Target, a DUF3219 family protein from Bacillus (possibly one domain of it): MALHDTDKIDLVSTDNNNEDIVYLTIFDALDWEDEGEHTLLLQDKINTYLTFIENGEIYDTVPELIGKAKFVIRVIAKHELNEYGTQFYHLVRDQLHGAGYGLQFNQRTPNNN

Starting binder, a 122-residue nanobody: QVQLQESGGGLVQAGGSLRLSCAASGNTALAKGFGWYRQAPGKERELVAGITIRGSTDYADSVKGRFTISRDNAKNTVYLQMNSLKPEDTAVYYCAVAIHAGLLGGGSKYYWGQGTQVTVSS

The predicted pose of the binder on its target:
């Protein structure tokens, strides 16, 4: 499950306080030792998520979302970002913003499991 | 946002080979894939070869077995190796990248290079 399954959607949800916002969540358990492979997997996974939205499959799969158009890609990561990962996510955020999508990055902590 | 620069075109005898290069600059972090297209005089632009971020490839039937698309991720460069060239391969060759345009933008936005001429003589 998670990042290596780049053709799958890990989780779709809505915001408890703003039901107009739809989160598409990636669970990322990789550390940043193989930076090239890590970013390739992220690129492939995010492309799968955006295609799922843009071809309308998200509405077919989760009909309760019909009428919602505010989408945020959310990454829940086991490991903190290094400088390479931080730079990568700046580029990703810029491209997502240009296409009208949001991005959230959250690192899991041991106490927030 | 993305700029593409082709190189490697030229004049070659039938049966010869050329290698085209496409250097990408700007933000390609979420590129869907890259492709080589060609347009001969009086004809529509056609896809020759495509490659995804993970390296999966696709080819027009007319070039299968003769052309190979590849990508060097570190150099952000896409290549087209063209072997066993025929006069009918004569065209301007264009590199392209597809980027997500979002729900309202129709799904994809394409960025194109300026093209490089390939001429195959008999």
């Amino acid at each position: 499950m998670a990042l290596h399954d780049t053709d799958k959607i890990d989780l779709v949800s809505t915001d408890n306080n703003n039901e107009d916002i739809v989160y598409l969540t990636i669970f990322d358990a990789l550390d940043w030792e193989d930076e090239g492979e890590h970013t390739l997997l992220l690129q492939d996974k995010i492309n799968t998520y955006l295609t799922f939205i843009e071809n309308g499959e998200i509405y077919d799969t989760v009909p309760e979302l019909i009428g919602k158009a505010k989408f945020v890609i959310r990454v829940i990561a086991k490991h903190e970002l290094n400088e390479y990962g931080t730079q990568f996510y700046h580029l990703v955020r810029d491209q997502l913003h240009g296409a009208g999508y949001g991005l959230q990055f959250n690192q899991r902590t041991p106490n927030n499991n | 946002q993305v700029q593409l620069q082709e190189s490697g075109g030229g004049l070659v005898q039938a049966g010869g080979s050329l290698r085209l290069s496409c250097a990408a600059s700007g933000n390609t972090a979420l590129a869907k894939g890259f492709g080589w297209y060609r347009q001969a005089p009086g004809k529509e632009r056609e896809l020759v070869a495509g490659i995804t971020i993970r390296g999966s490839t696709d080819y027009a039937d007319s070039v299968k077995g003769r052309f190979t698309i590849s990508r060097d991720n570190a150099k952000n460069t896409v290549y087209l190796q063209m072997n066993s060239l025929k006069p009918e391969d004569t065209a301007v060759y264009y590199c392209a990248v597809a980027i997500h345009a979002g729900l309202l933008g129709g799904g994809s936005k394409y960025y194109w290079g300026q093209g490089t001429q390939v001429t195959v003589s008999s």

Numbering is sequential along each chain, not by an antibody scheme. The site is largely helical, comprising hydrophobic target residues such as L40, I46, L50, F88, L91 and V92 and polar ones such as Q43, D44, N47, E54 and Q95. All structures and binding outcomes here are predictions, with no measurement behind them.

Each variant is built on, and compared with, the template, meaning the best design so far. Residues belong to the binder unless identified as the target's.

## Variant 1

T28→I and L30→F alter CDR1, and L103→R alters CDR3. L30 rests against target I46, V92, Q95 and L96, while the other two only graze the target. The variant is predicted to bind far more weakly. No reliable complex emerges. Phenylalanine may crowd position 30, but its effect is not isolated.

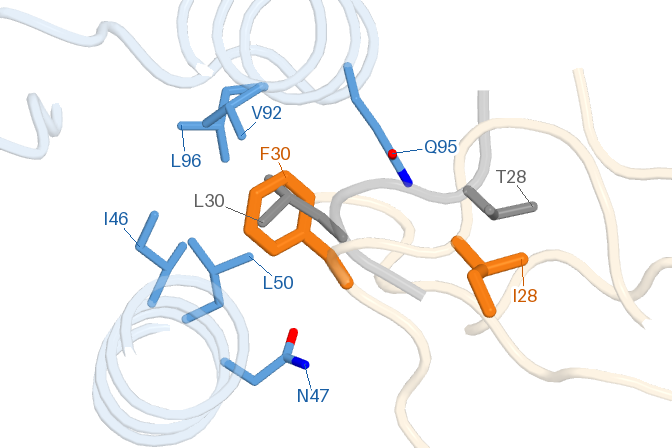
L30→F and T28→I near target I46, V92, Q95 and L96, with old side chains gray, new ones orange and target residues blue. Here and below, any dashes link polar atoms that lie close in one sampled model; the discussion ignores those that don't recur across predictions.

## Variant 2

The replacements are K32→A, R54→H and L103→K. R54, in CDR2, lies against target D44, whereas K32 and L103 make marginal contacts. Together they are predicted to be severely damaging, leaving the binder's placement uncertain. Losing a positive charge beside an aspartate could contribute.

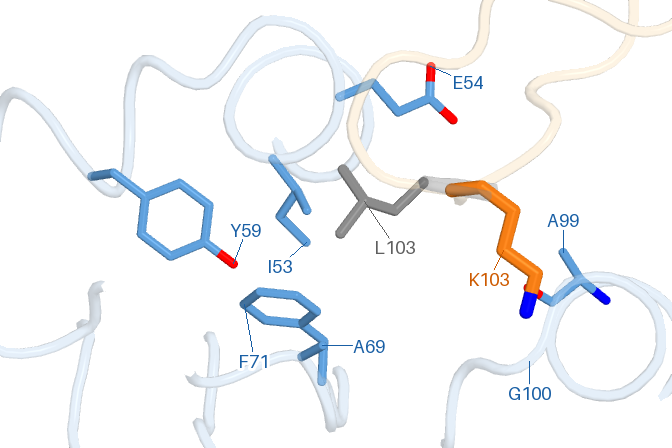
L103→K near target I53, E54, Y59 and F71.

## Variant 3

L30→I changes the leucine beside target I46, V92, Q95 and L96. It comes with A31→Y, where the backbone hydrogen-bonds to target N47, and L104→G, which has no steady contact. This variant is predicted to bind more tightly and becomes the template.

I30 exchanges target L96 for Q43, Y31 adds a backbone bond to target Q43, and L103 settles against target F71. N27 loses its hydrogen bonds. Branched isoleucine may fit this hydrophobic patch better, though credit cannot be assigned to one replacement.

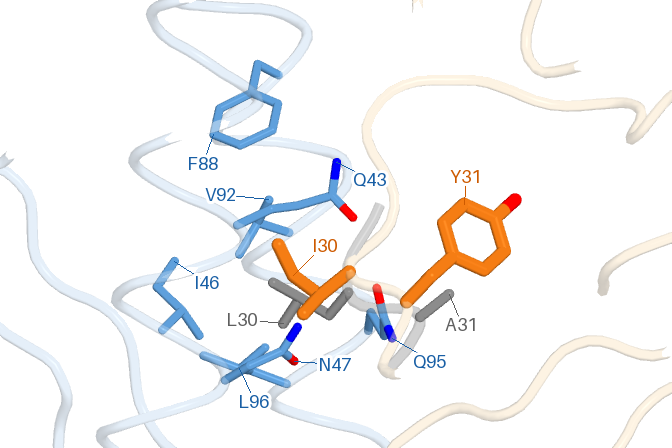
L30→I and A31→Y near target Q43, I46, N47, V92 and Q95.

## Variant 4

A29→T, D58→N and I99→V affect peripheral residues: A29 brushes target Q43 and Q95, I99 brushes target Q95, and D58 has no stable partner. The set is predicted to be advantageous and is carried forward.

T29 bonds through its backbone to target Q43 and Q95 and meets target F88 and L91. N27 recovers its bond to the target L91 backbone, while Y31 loses its bond to target Q43. A better-seated CDR1 is a plausible, unisolated cause.

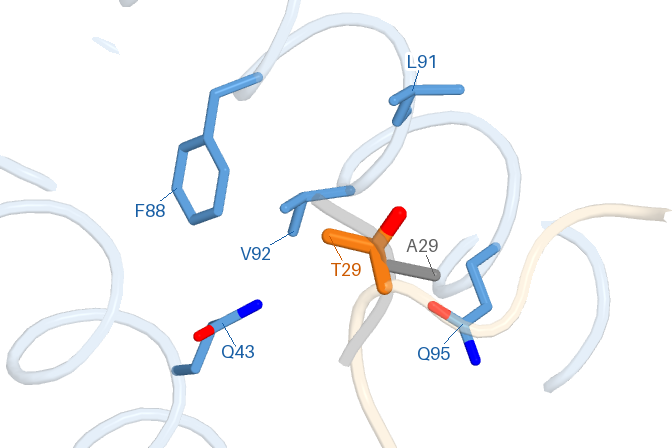
A29→T near target Q43, F88, L91 and Q95.

## Variant 5

T28→G, T29→N and Y31→V all fall in CDR1. T28 skims target Q95, T29 bridges target Q43 and Q95, and the Y31 backbone bonds to target N47. Predicted binding is much weaker, with no dependable binding mode. Together the replacements may distort the loop that presents these backbone groups.

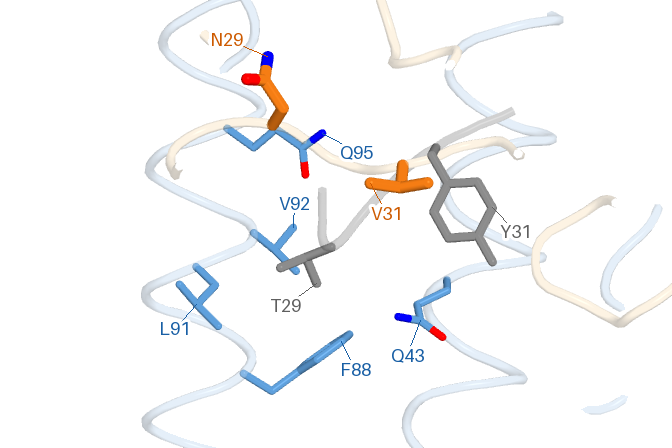
T29→N and Y31→V, overlaid on the template's pose, near target Q43, F88, L91 and Q95.

## Variant 6

CDR3 receives A98→E, H100→R and A101→I. H100 hydrogen-bonds to target N47 and E54 and leans on target L50, while the alanines contribute little or no contact. The combination is predicted to be highly damaging. The complex is unresolved, perhaps because long, flexible arginine cannot reproduce the ring's bonding geometry.

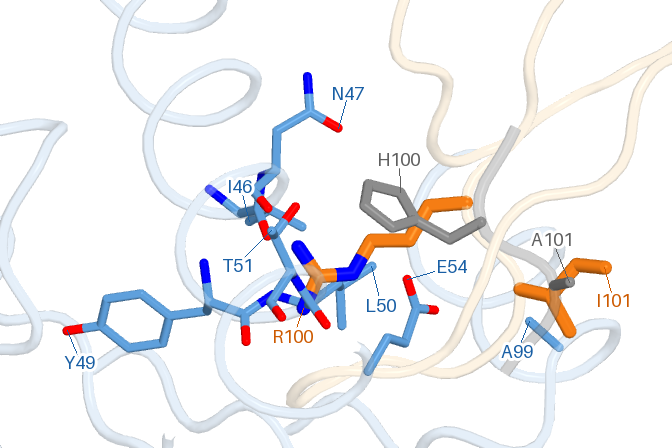
H100→R and A101→I, overlaid on the template's pose, near target N47, L50 and E54.

## Variant 7

N27→Y, T29→V and L103→R replace residues engaging the target's L91 backbone, its F88 and L91, and its I53, A69 and F71, respectively. The variant is predicted to bind far more weakly.

Y27 still touches target L91 but loses the hydrogen bond, while V29 keeps its backbone bonds. R103 lies against target I53, F71 and Y101. The lost bond and a charge in hydrophobic surroundings are both plausible costs.

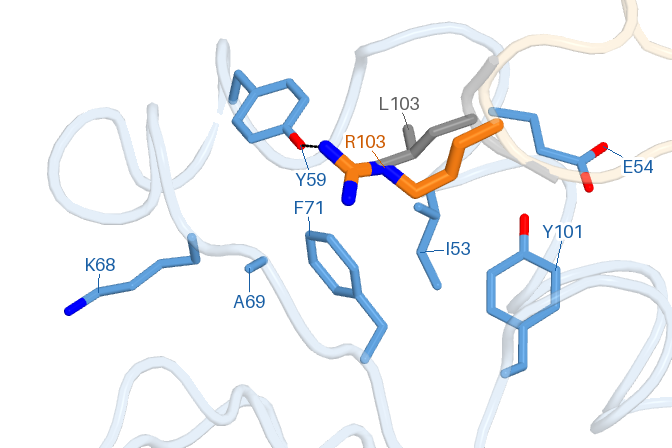
L103→R near target I53, A69, F71 and Y101.

## Variant 8

A98→E is made alone, at a position without steady target contact. It is predicted to be advantageous and enters the template. E98 also stays clear of the target, while L103 trades target A69 for E54. These contacts do not explain the gain, but the result suggests that variant 6 suffered from H100→R, A101→I or both.

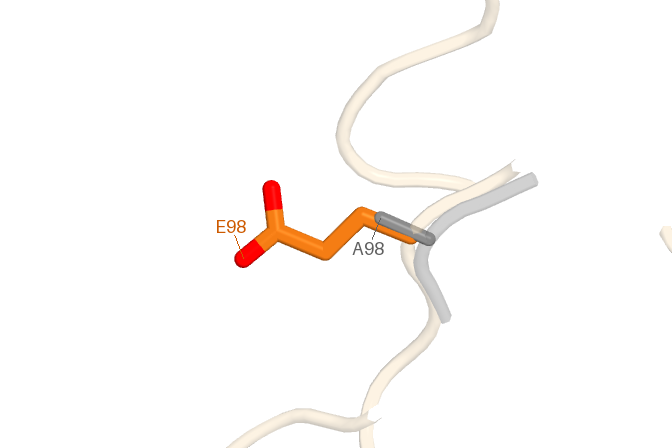
A98→E, with no target residue close enough to be drawn.

## Variant 9

N27→R removes the side chain bonded to the target L91 backbone, and T28→L and V99→K change residues just reaching target Q95. Much weaker binding is predicted, and no trustworthy arrangement is found. As in variant 7, a larger residue at 27 may forfeit asparagine's short-range bond.

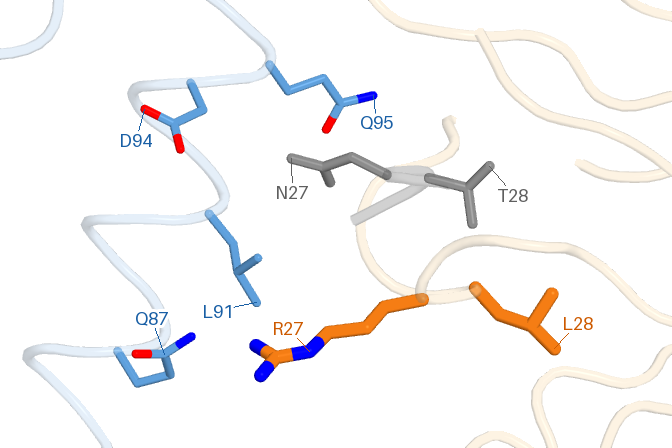
N27→R and T28→L, overlaid on the template's pose, near target L91, D94 and Q95.

## Variant 10

The replacements are R54→K, H100→N and G107→E. R54 contacts target L40 and D44, H100 links target N47 and E54, and G107 lies at the fringe of target E54. The predicted damage is large, and the docking is uncertain. Asparagine may be too short to substitute for histidine, and E107 may repel target E54.

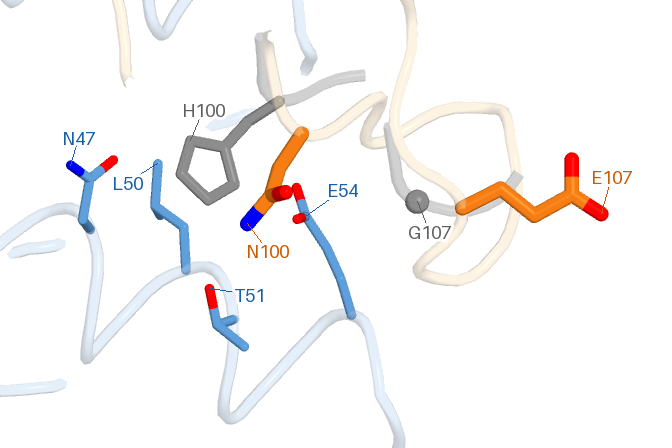
H100→N and G107→E, overlaid on the template's pose, near target N47, L50 and E54.

## Variant 11

K32→S shortens a lysine in slight contact with target N47, T51 and E54. This variant is predicted to bind far more weakly. The binder adopts a different pose, with S32 against target L11 and bonded to the target V12 backbone. Lysine's charge near target E54 may help orient the binder despite its sparse contacts.

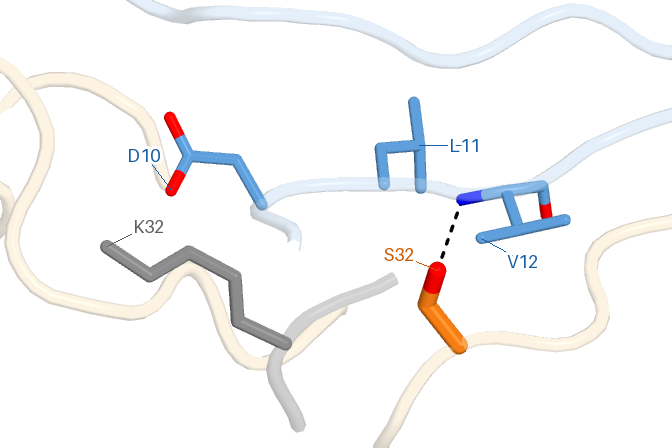
K32→S near target D10, L11 and V12, with the template superposed on the variant.

## Variant 12

I30→D places a carboxylate where isoleucine nestles among target Q43, I46, V92 and Q95. The replacement is predicted to be severely damaging. No credible complex forms, probably because burying an unpaired charge is costly.

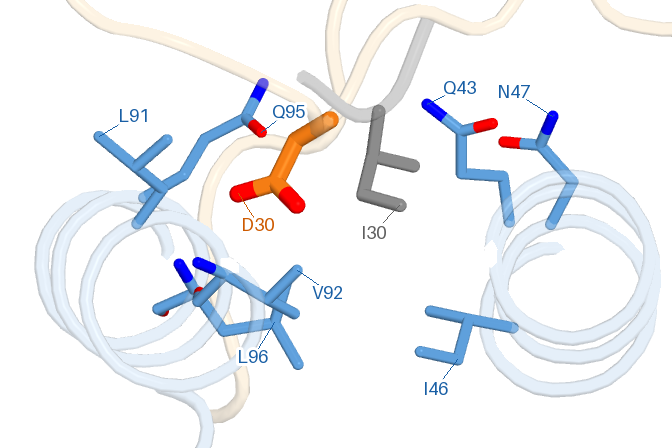
I30→D, overlaid on the template's pose, near target Q43, I46, V92 and Q95.

## Variant 13

T29→F and H100→W enlarge residues that touch target F88 and target N47, L50 and E54, respectively, while A101→S alters a marginal contact. Binding is predicted to be far weaker. The binder cannot be reliably placed, and either large ring could disrupt the nearby hydrogen bonds.

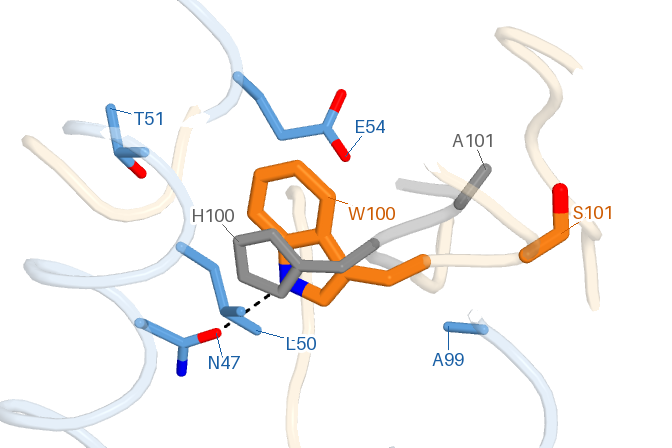
H100→W and A101→S near target N47, L50, E54 and A99.

## Variant 14

I30→E puts a longer acid in place of the isoleucine against target I46 and V92. It is predicted to bind much more weakly, without a well-defined pose. Extra reach apparently does not offset the loss of hydrophobic contact and the cost of desolvating a charge.

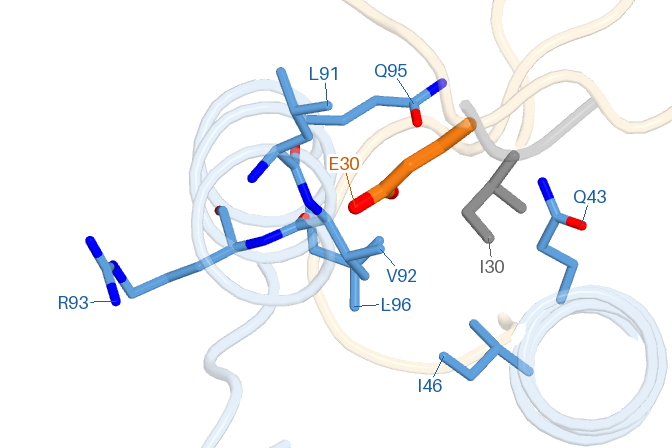
I30→E, overlaid on the template's pose, near target I46, V92, Q95 and L96.

## Variant 15

Y31→F removes the hydroxyl from a residue whose backbone bonds to target N47. The replacement is predicted to be tolerated, with binding about the same, and the template retains Y31. F31 keeps the backbone bond, so the hydroxyl appears dispensable.

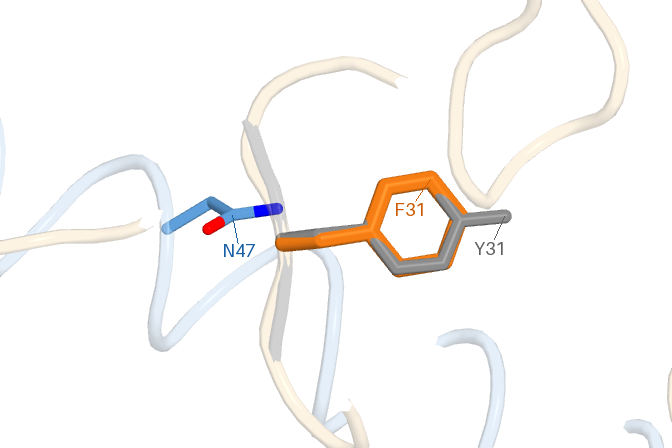
Y31→F beside target N47.

## Variant 16

T28→D, I30→L and I53→V are combined. T28 grazes target Q95, I30 sits on target I46 and V92, and I53 meets target L40 and Q43. A large loss of binding is predicted, and the pose is unsettled. Leucine supported an interface in the starting design, so the new charge or shorter valine may share responsibility.

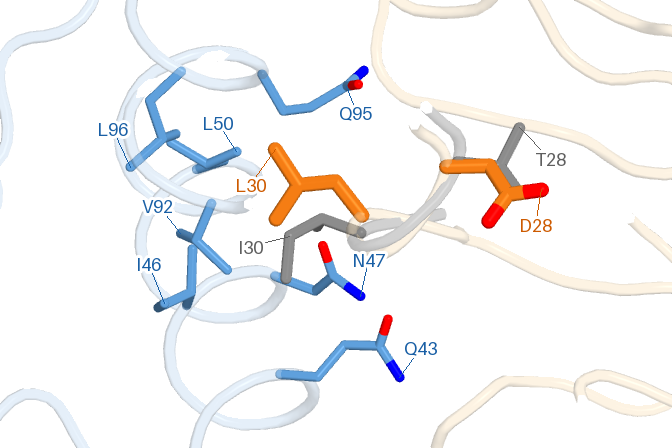
I30→L and T28→D near target Q43, I46, V92 and Q95.

## Variant 17

K32→L changes the lysine near target E54, while I53→Q and R54→L change the CDR2 pair covering target L40, Q43 and D44. The set is predicted to be strongly damaging and yields no convincing complex. Removing positive charges near target acids is one possible reason, and making position 53 polar is another.

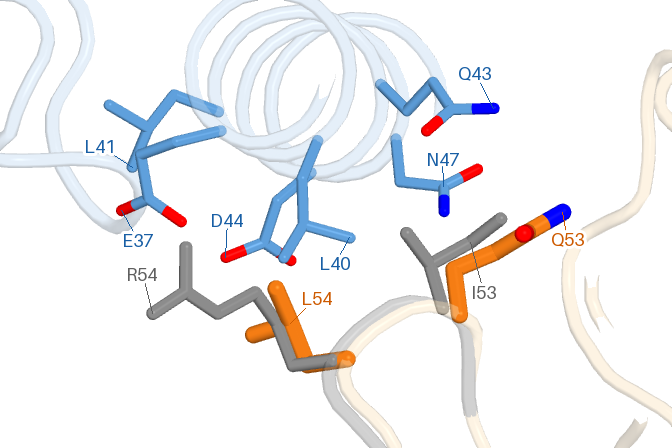
I53→Q and R54→L, overlaid on the template's pose, near target L40, Q43 and D44.

## Variant 18

N27→S, L103→I and G107→Y affect, in order, the bond to the target L91 backbone, contacts with target I53, E54 and F71, and a faint contact with target E54. The variant is predicted to bind far more weakly, and its orientation is undetermined. Serine may not reach its partner, or tyrosine may crowd CDR3.

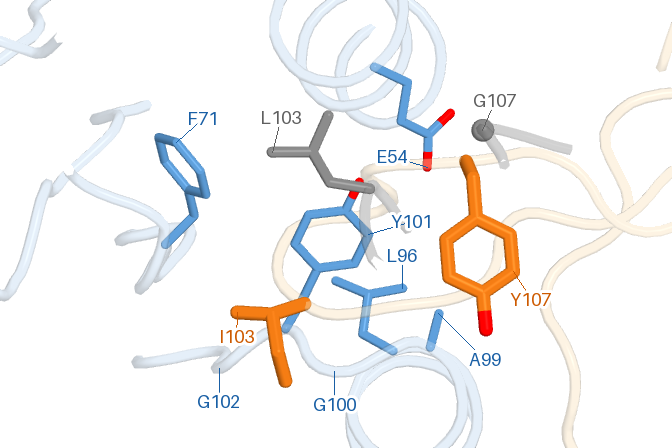
L103→I and G107→Y near target E54, F71 and Y101.

## Design and site preferences

The best design is variant 8: QVQLQESGGGLVQAGGSLRLSCAASGNTTIYKGFGWYRQAPGKERELVAGITIRGSTNYADSVKGRFTISRDNAKNTVYLQMNSLKPEDTAVYYCAVEVHAGLGGGGSKYYWGQGTQVTVSS

It carries A29→T, L30→I, A31→Y, D58→N, A98→E, I99→V and L104→G. Its modelled interface is well defined, and it is predicted to bind far more tightly than the starting binder.

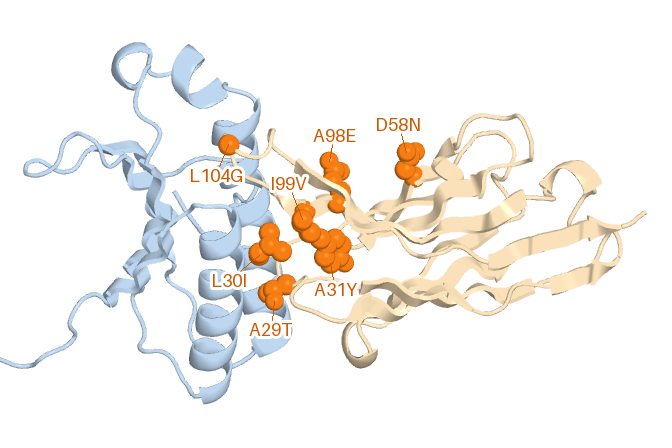
The final complex, with the target pale blue, the binder pale orange and side chains differing from the start as orange spheres.

The predictions favor a CDR1 whose backbone at 29–31 hydrogen-bonds to target Q43, N47 and Q95, with an aliphatic side chain at 30 against target I46 and V92. Single replacements argue against acids at 30 and serine in place of K32. They support glutamate at 98 and allow tyrosine or phenylalanine at 31.

Less firmly, since these positions change only in combination, the predictions favor N27 for the target L91 backbone, compact T29 beside target F88, and hydrophobic I53 with basic R54 over target L40 and D44. In CDR3 they favor H100 bridging target N47 and E54, the G102 backbone bonded to target E54, and L103 against target I53 and F71. Bulky replacements at 27, 29 or 100 and positive charge at 103 appear only in variants predicted to bind much more weakly, and are best avoided.